User: What is the target?

Expert: It is a viral protein containing an AP2/ERF domain, a fold known for binding DNA.

User: Here is the target: MSHNGLRTIEEEQRGIDEFLKTVSVDVHTGKIIRTSHKRSDLIGKEVGSKIKGGYTRVYFKSKGYLRHRIIYYVATGKLPDVIDHKNGVEAGDGIDNLREANQSRNSQNRKRRKEGTSIFKGVCVRNQPTGIRYIAQIMVDGKVKHIGSYSDELEAAKAYDQEAIKHFGEFAKLNLAQAKE

And the starting minibinder: MSLRERIVYGIIAYALKRVGDEDMADDVSDLVRRLRRRGYSARDILIAVYYRMYEFLDDELKDLFRSGLQ

Structure prediction before any mutation:
Amino acid sequence: MSHNGLRTIEEEQRGIDEFLKTVSVDVHTGKIIRTSHKRSDLIGKEVGSKIKGGYTRVYFKSKGYLRHRIIYYVATGKLPDVIDHKNGVEAGDGIDNLREANQSRNSQNRKRRKEGTSIFKGVCVRNQPTGIRYIAQIMVDGKVKHIGSYSDELEAAKAYDQEAIKHFGEFAKLNLAQAKE
Amino acid sequence: MSLRERIVYGIIAYALKRVGDEDMADDVSDLVRRLRRRGYSARDILIAVYYRMYEFLDDELKDLFRSGLQ
């Protein structure tokens, strides 16, 4: 299963490279152990949590990564679009159970979401024929300025924040100020 | 603690338990503590946590966070 399509392969690879600085990876067992953390009680513990479908997902710096993709990358130096489990997910994420798959994901159910405002300021949710869209807009001098249309809610929120800084400077009420700084 | 604060922290606690990732729970808890020390409102804290947890939230949890704004 891919990484939710939220990031390019290159972005995913960079994130994994940073994550690998904090862990020890055993490609044969498919286990990842924390080796560096500010909380000493987490050091030595296995990293990751189970998600729907039996996959294990790793949390690192606000991002999710699939454990089997990390294992394959460490073992082979490659990060293909699709990595499959030879004997099913239940046989674990050890490299011997993993293979590159050449099949693309053609089928996509159009996700729908309740339209209206997002939790983020300046972001609206719209269902369009191409899928869910997040529209970033900002009010300046009584006029609505269209910032952009995004498939990712967080990108719309970031775009709003960047535009708000241009117009309101240090007094901008940003969506992501707490998370960023 | 106000009723709004109890609702917000209840939503955050529930979402952390439902997701069940210890690294995320640590990161989010630290974020909440830092924002409280700086005097951020419960509303702003809920938004910050939503951003931090975003990739781990399903649609039902996303809607729950929105309900915490009113």
């Amino acid at each position: 299963m891919s990484h939710n399509g939220l990031r390019t392969i290159e972005e995913e690879q960079r994130g994994i490279d940073e994550f690998l600085k904090t862990v020890s990876v055993d490609v044969h067992t498919g286990k990842i152990i924390r080796t560096s953390h500010k909380r000493s009680d987490l050091i030595g513990k296995e990293v990751g949590s189970k998600i729907k479908g039996g996959y294990t997902r790793v949390y690192f710096k606000s991002k999710g990564y699939l454990r089997h993709r990390i294992i394959y990358y460490v073992a082979t130096g490659k990060l293909p679009d699709v990595i499959d489990h030879k004997n099913g997910v239940e046989a674990g994420d050890g490299i011997d159970n993993l293979r590159e798959a050449n099949q693309s994901r053609n089928s996509q159910n159009r996700k729908r979401r309740k339209e209206g405002t997002s939790i983020f300021k300046g972001v609206c949710v719209r269902n369009q024929p191409t899928g869910i869209r997040y529209i970033a807009q900002i009010m300046v001098d009584g006029k609505v300025k269209h910032i952009g249309s995004y498939s990712d809610e967080l990108e719309a929120a970031k775009a709003y924040d960047q535009e708000a800084i241009k117009h309101f400077g240090e007094f901008a009420k940003l969506n992501l100020a707490q998370a960023k700084e | 603690m106000s009723l709004r604060e109890r609702i917000v922290y209840g939503i955050i606690a529930y979402a952390l338990k439902r997701v069940g990732d210890e690294d995320m729970a640590d990161d989010v808890s630290d974020l909440v503590r830092r924002l409280r020390r700086r005097g951020y409102s419960a509303r702003d804290i809920l938004i910050a946590v939503y951003y931090r947890m975003y990739e781990f939230l399903d649609d039902e949890l996303k809607d729950l966070f929105r309900s915490g704004l009113q």

What is the site like?

Expert: It spans strands, loops and some helix, with the target's Tyr59 and Ser49 among basic residues such as Arg34, Lys38, Arg39 and Arg57. Every structure and outcome here is a computer prediction, not a measurement. Edited residues are the binder's, and their contact partners are the target's.

User: Step one is Asp23 to Ser and Tyr50 to Asp. Asp23 salt-bridges Arg34 and touches Tyr59; Tyr50 lies against Ile119, Phe120 and Glu153, which it hydrogen-bonds. Is this a predicted downgrade?

Expert: Yes, a large one, with no reliable pose. Losing the salt bridge or placing an acid near Glu153 could each be responsible. The start remains the working design.

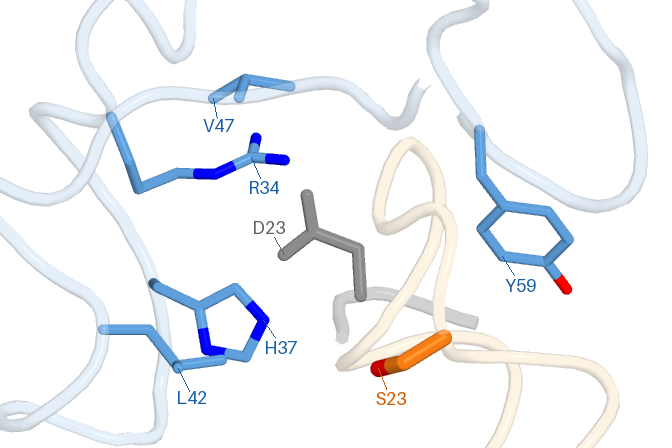
Asp23 to Ser, overlaid on the earlier pose near Arg34 and Tyr59, with the old side chain gray, the new orange and target residues blue. These views use one predicted model apiece and draw its polar contacts as dashes; a bond that most other predictions lack is treated as absent in the text.

User: Met24 rests on Tyr59, and Asp44 has a backbone hydrogen bond with Gln178. Would Met24 to Leu with Asp44 to Glu strengthen the modelled grip?

Expert: No, it stays about level, and neither edit is kept. Leu24 still covers Tyr59, while Glu44 has no stable partner. The binder's Tyr40 and Tyr51 lose Gln178 and Ala179 respectively, suggesting those contacts matter little.

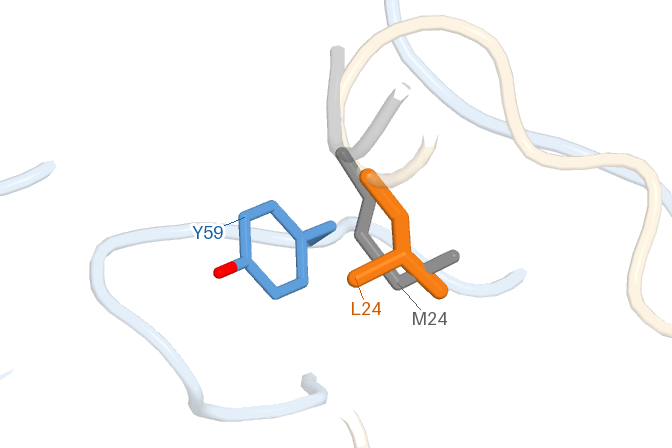
Met24 to Leu beside the target's Tyr59.

User: Asp21 hydrogen-bonds to Ser49, and Tyr40 touches Gln178. Up, down or flat: predicted binding after Asp21 to Tyr and Tyr40 to Ile?

Expert: Down, and the placement becomes uncertain. A bulky ring may not suit a loop position where a short polar side chain meets Ser49, though Ile40 could contribute.

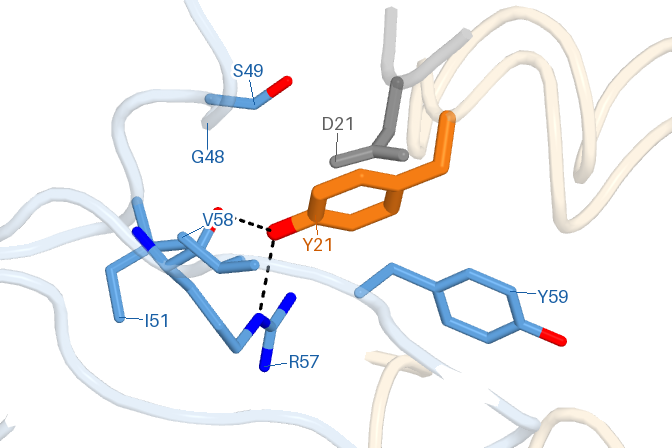
Asp21 to Tyr near the target's Ser49 and Arg57.

User: Now Asp23 to Glu and Asp26 to Ala. Asp23 pairs with Arg34 and touches Tyr59; Asp26 pairs with Arg39. Should we expect a downgrade?

Expert: No, a predicted upgrade, and this becomes the working design. Glu23 keeps the Arg34 salt bridge and now meets Val47; Ala26 touches Arg39 without a bridge. The longer acid may fit better, but neither edit is tested alone.

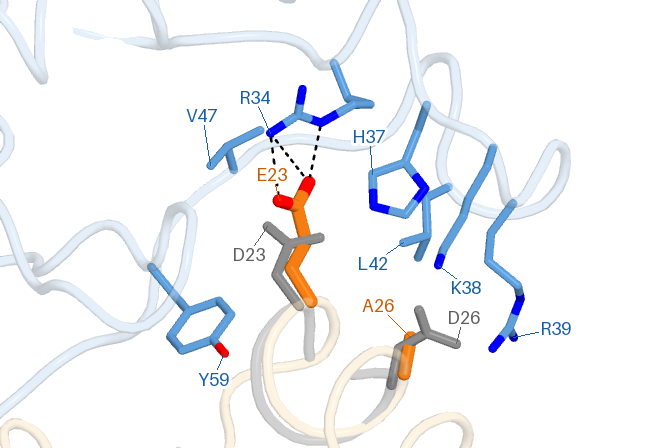
Asp23 to Glu and Asp26 to Ala among the target's Arg34, Arg39 and Val47.

User: Asp30 salt-bridges Lys38, and Leu69 sits against Ile119. Would Asp30 to Ala with Leu69 to Tyr tighten predicted binding?

Expert: No, it weakens sharply, and no trustworthy pose emerges. Alanine cannot offset the lysine's charge, a plausible cause, although Tyr69 also adds bulk.

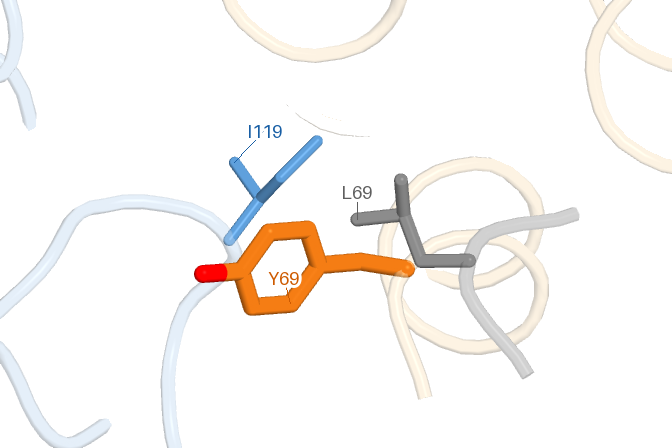
Leu69 to Tyr beside the target's Ile119.

User: Glu22 touches Leu42 and salt-bridges Lys45; Phe56 lies against Arg57, Tyr59 and Gly64. Which way does the prediction go with Glu22 to Arg and Phe56 to Met?

Expert: Up, and both join the working design. Arg22 still touches Leu42 and Lys45, despite the like charge, and hydrogen-bonds to Glu46's backbone. Met56 contacts Arg57 and Tyr59, with a backbone hydrogen bond to Arg57. These bonds may outweigh the lost bridge.

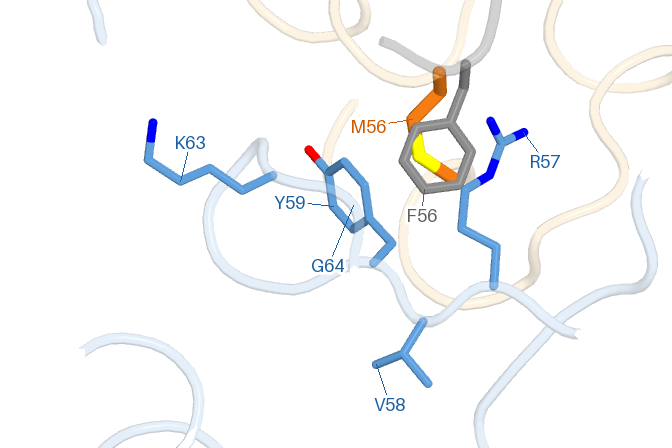
Phe56 to Met near the target's Arg57, Tyr59 and Gly64.

User: Val19 grazes Ser49 and Arg57, while Asp27 hydrogen-bonds to Tyr59. Are Val19 to Gln and Asp27 to Met a downgrade in the model?

Expert: Yes, a severe one, leaving the pose unresolved. Methionine is a poor substitute for a carboxylate as a hydrogen-bond acceptor, which may explain it, though Gln19 could share the blame.

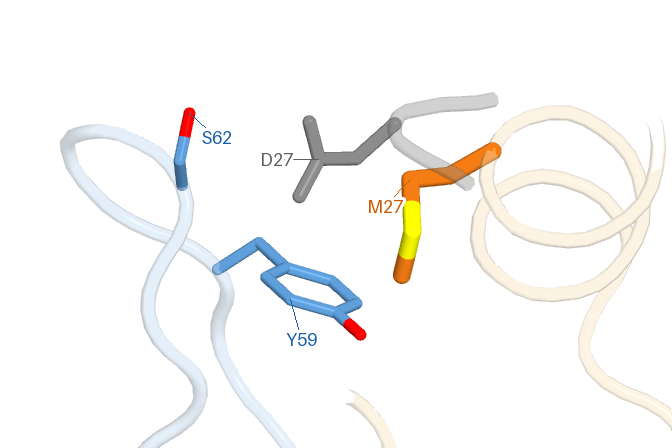
Asp27 to Met near the target's Tyr59 and Ser62.

User: Glu23 pairs with Arg34 and touches Val47; Leu31 only brushes Glu181. Would Glu23 to Tyr with Leu31 to Met strengthen the computed grip?

Expert: No, it falls steeply, without a dependable pose. As with serine earlier, position 23 loses its charge, so the Arg34 bridge is the likelier loss.

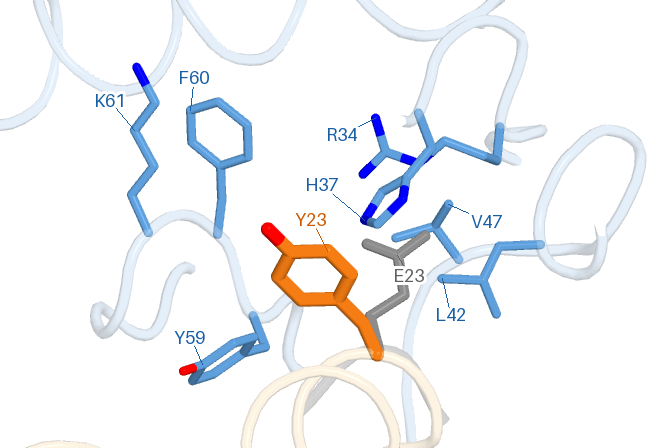
Glu23 to Tyr, overlaid on the earlier pose near the target's Arg34 and Val47.

User: The binder's own Arg34 sits near the target's Lys38, and Ile47 touches Ile119. Up, down or flat in the prediction for Arg34 to Glu and Ile47 to Leu?

Expert: Up, making this the working design. Neither new residue holds a stable contact, and the binder's Tyr50 and Tyr54 lose Ile119 and Glu153 respectively. Relief of repulsion from Lys38 may be the gain, though Leu47's share is unknown.

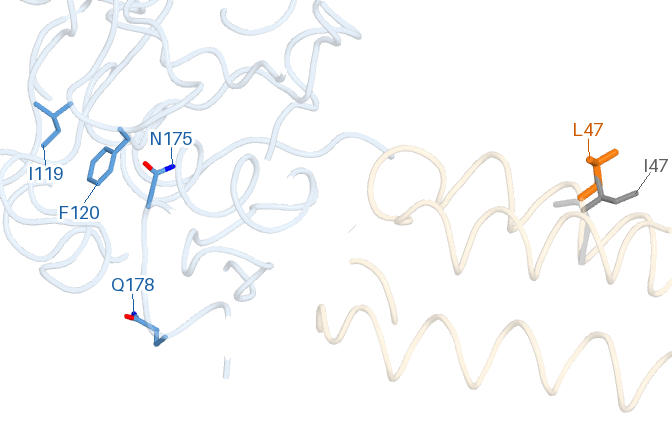
Ile47 to Leu near the target's Ile119 and Phe120.

User: Ser29 skims Arg39, and Met56 contacts Arg57 and Tyr59. Do Ser29 to Leu and Met56 to Phe amount to a predicted downgrade?

Expert: Yes. Leu29 finds no lasting partner. Phe56 regains Gly64 but lacks the backbone bond to Arg57, which the binder's Glu55 picks up. Other contacts also appear, so the picture is mixed, but this and step six both hint that flexible methionine fits better.

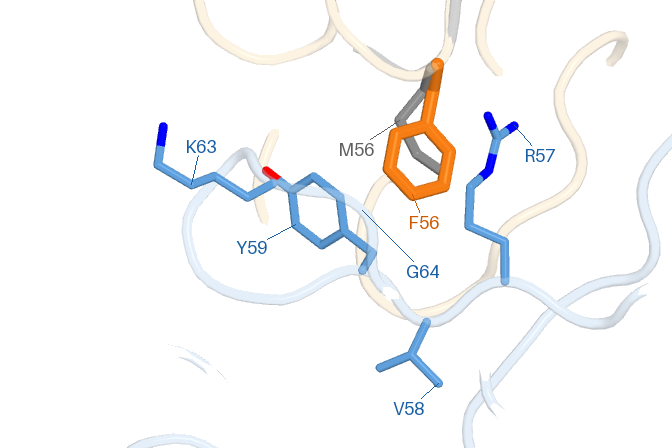
Met56 to Phe near the target's Arg57, Tyr59 and Gly64, with the old binder overlaid on the new pose.

User: Neither Arg33 nor Asp63 has a stable target contact. Would Arg33 to Lys with Asp63 to Glu improve the modelled hold?

Expert: No, it stays roughly where it was, and the working design stands. Both keep their charge and still have no partner, so the target probably sees little difference.

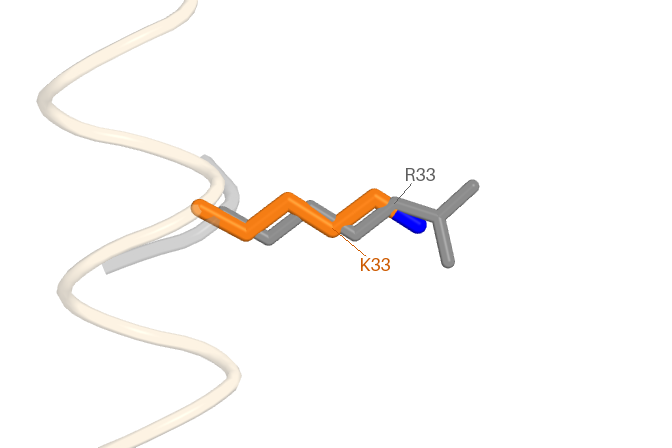
Arg33 to Lys, with no target residue close enough to draw.

User: Asp21 hydrogen-bonds to Ser49, and Arg52 rests on Ser62. Where does predicted binding go after Asp21 to Asn and Arg52 to Glu?

Expert: Far down. Yet Asn21 keeps its bond, Glu52 hydrogen-bonds to Tyr59 and Ser62, and the binder's Glu55 gains a salt bridge with Lys63. The contacts do not explain this drop.

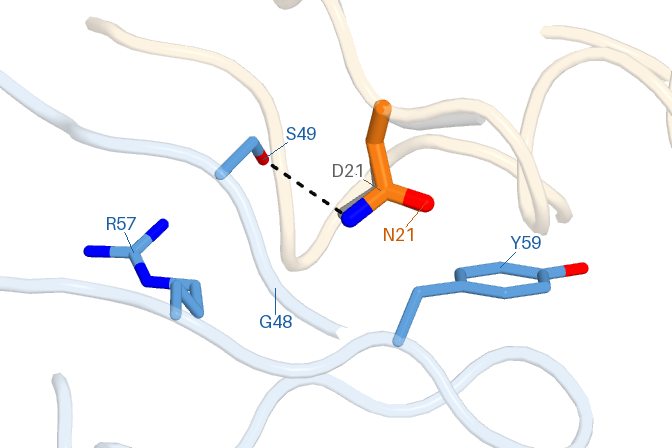
Asp21 to Asn near the target's Ser49 and Arg57.

User: Gly20 just reaches Ser49. Glu55 salt-bridges Arg7, touches Leu6 and Lys63, and hydrogen-bonds to Gly64's backbone. Are Gly20 to Ser and Glu55 to Gln an expected downgrade?

Expert: Yes, predicted binding declines. Ser20 remains marginal. Gln55 keeps Lys63 and Gly64 but loses Arg7 and Leu6. With the shape nearly unchanged, the missing charge is the probable cause.

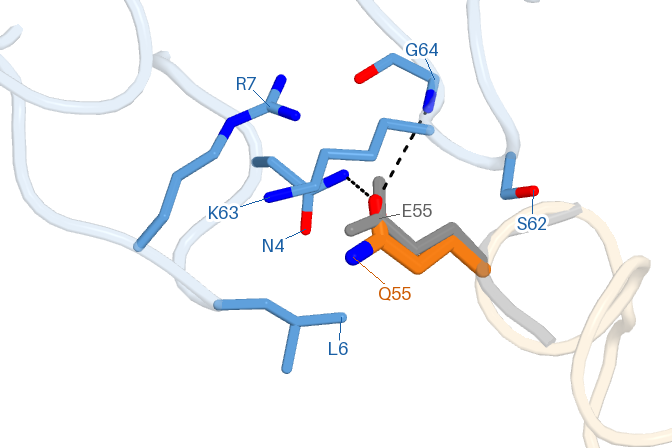
Glu55 to Gln near the target's Leu6, Arg7 and Lys63, with the old binder overlaid on the new pose.

User: Asp21 bonds to Ser49, and Glu23 meets Arg34 and Val47. Would Asp21 to Val with Glu23 to Ile strengthen predicted binding?

Expert: No, it weakens greatly, and the model cannot place the binder reliably. These hydrocarbon side chains can make neither the hydrogen bond nor the salt bridge, and either loss may matter.

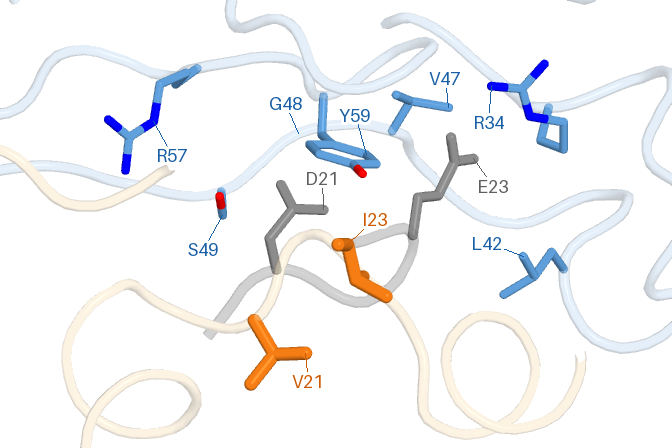
Asp21 to Val and Glu23 to Ile, overlaid on the earlier pose near the target's Ser49 and Arg34.

User: Met24 lies on Tyr59, and Asp30 now bridges Lys38 and Arg39. Up, down or flat in the model for Met24 to Trp and Asp30 to Tyr?

Expert: Sharply down, with no settled pose. Tryptophan may crowd a spot that tolerates leucine, and tyrosine, like alanine earlier, removes the charge at position 30.

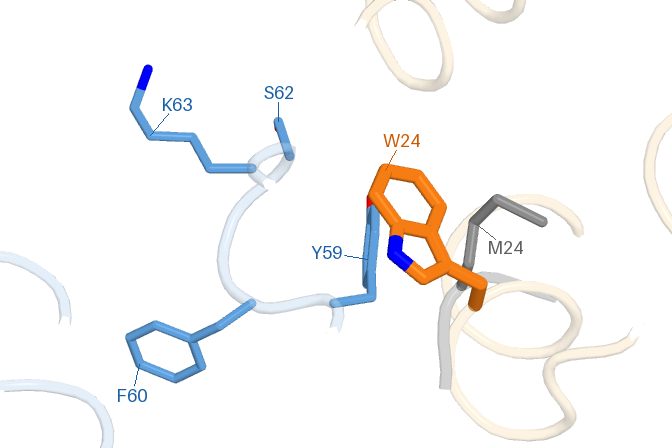
Met24 to Trp, overlaid on the earlier pose near the target's Tyr59 and Phe60.

User: Asp21 and Asp27 hydrogen-bond to Ser49 and Tyr59 respectively. Is Asp21 to Glu with Asp27 to Glu a computed downgrade?

Expert: Yes, a large one, and the pose is uncertain. Both charges survive, so side-chain length probably matters at one or both positions.

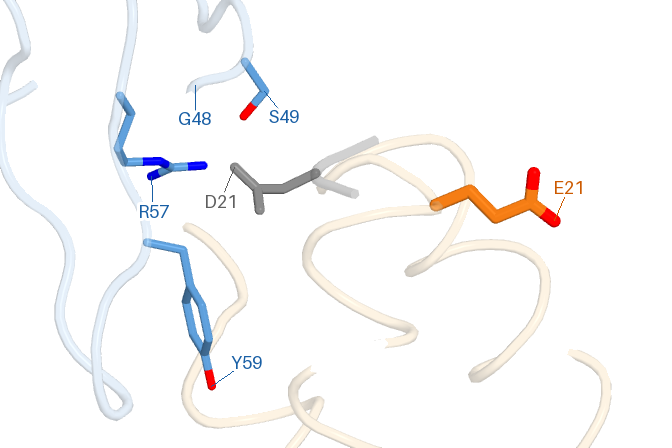
Asp21 to Glu, overlaid on the earlier pose near the target's Ser49 and Arg57.

User: Val19 grazes Ser49 and Arg57; Glu55 engages Leu6, Arg7, Lys63 and Gly64. Would Val19 to Glu with Glu55 to Trp strengthen the predicted grip?

Expert: No, it is much weaker. Glu19 gains a salt bridge with Arg57, but Trp55 trades its former partners for Asn4. As with glutamine, losing the acid at 55 looks costly.

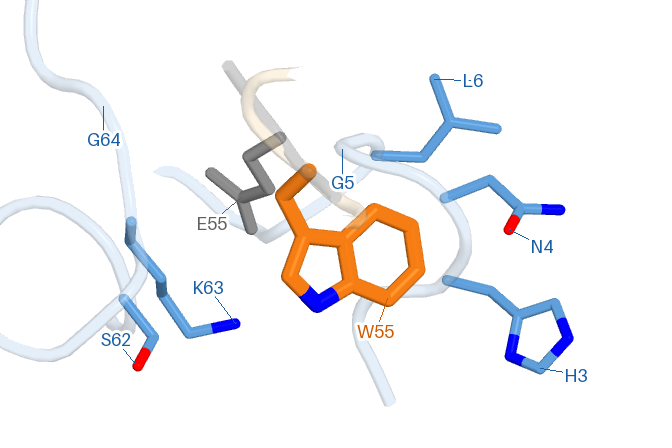
Glu55 to Trp near the target's Asn4, Leu6 and Lys63.

User: Which design comes out best overall?

Expert: The one from step nine, predicted to bind far better than the start, with a confidently modelled interface. It carries Glu22 to Arg, Asp23 to Glu, Asp26 to Ala, Arg34 to Glu, Ile47 to Leu and Phe56 to Met.

Its sequence is: MSLRERIVYGIIAYALKRVGDREMAADVSDLVRELRRRGYSARDILLAVYYRMYEMLDDELKDLFRSGLQ

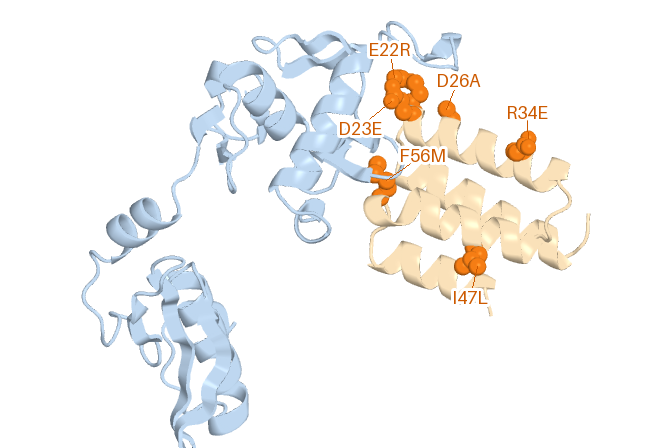
The final complex, with the target pale blue, the binder pale orange and side chains that differ from the start as orange spheres.

User: So what does this target want from a binder?

Expert: The predictions favor acids facing its basic residues: the binder's Glu23 at Arg34, Asp30 at Lys38 and Arg39, and Glu55 at Arg7. They favor short aspartates at 21 and 27, hydrogen-bonding to Ser49 and Tyr59, and medium-sized hydrophobic side chains against Tyr59: methionine or leucine at 24, methionine at 56. The binder's Arg22 reaches Glu46's backbone, its Arg52 rests on Ser62, and alanine suffices at 26.

They argue against neutralizing those acids, lengthening the aspartates at 21 and 27, putting large rings at 21, 23, 24, 30 or 55, or leaving a positive charge near the target's Lys38. Because the edits come in pairs, each single-position preference remains an inference.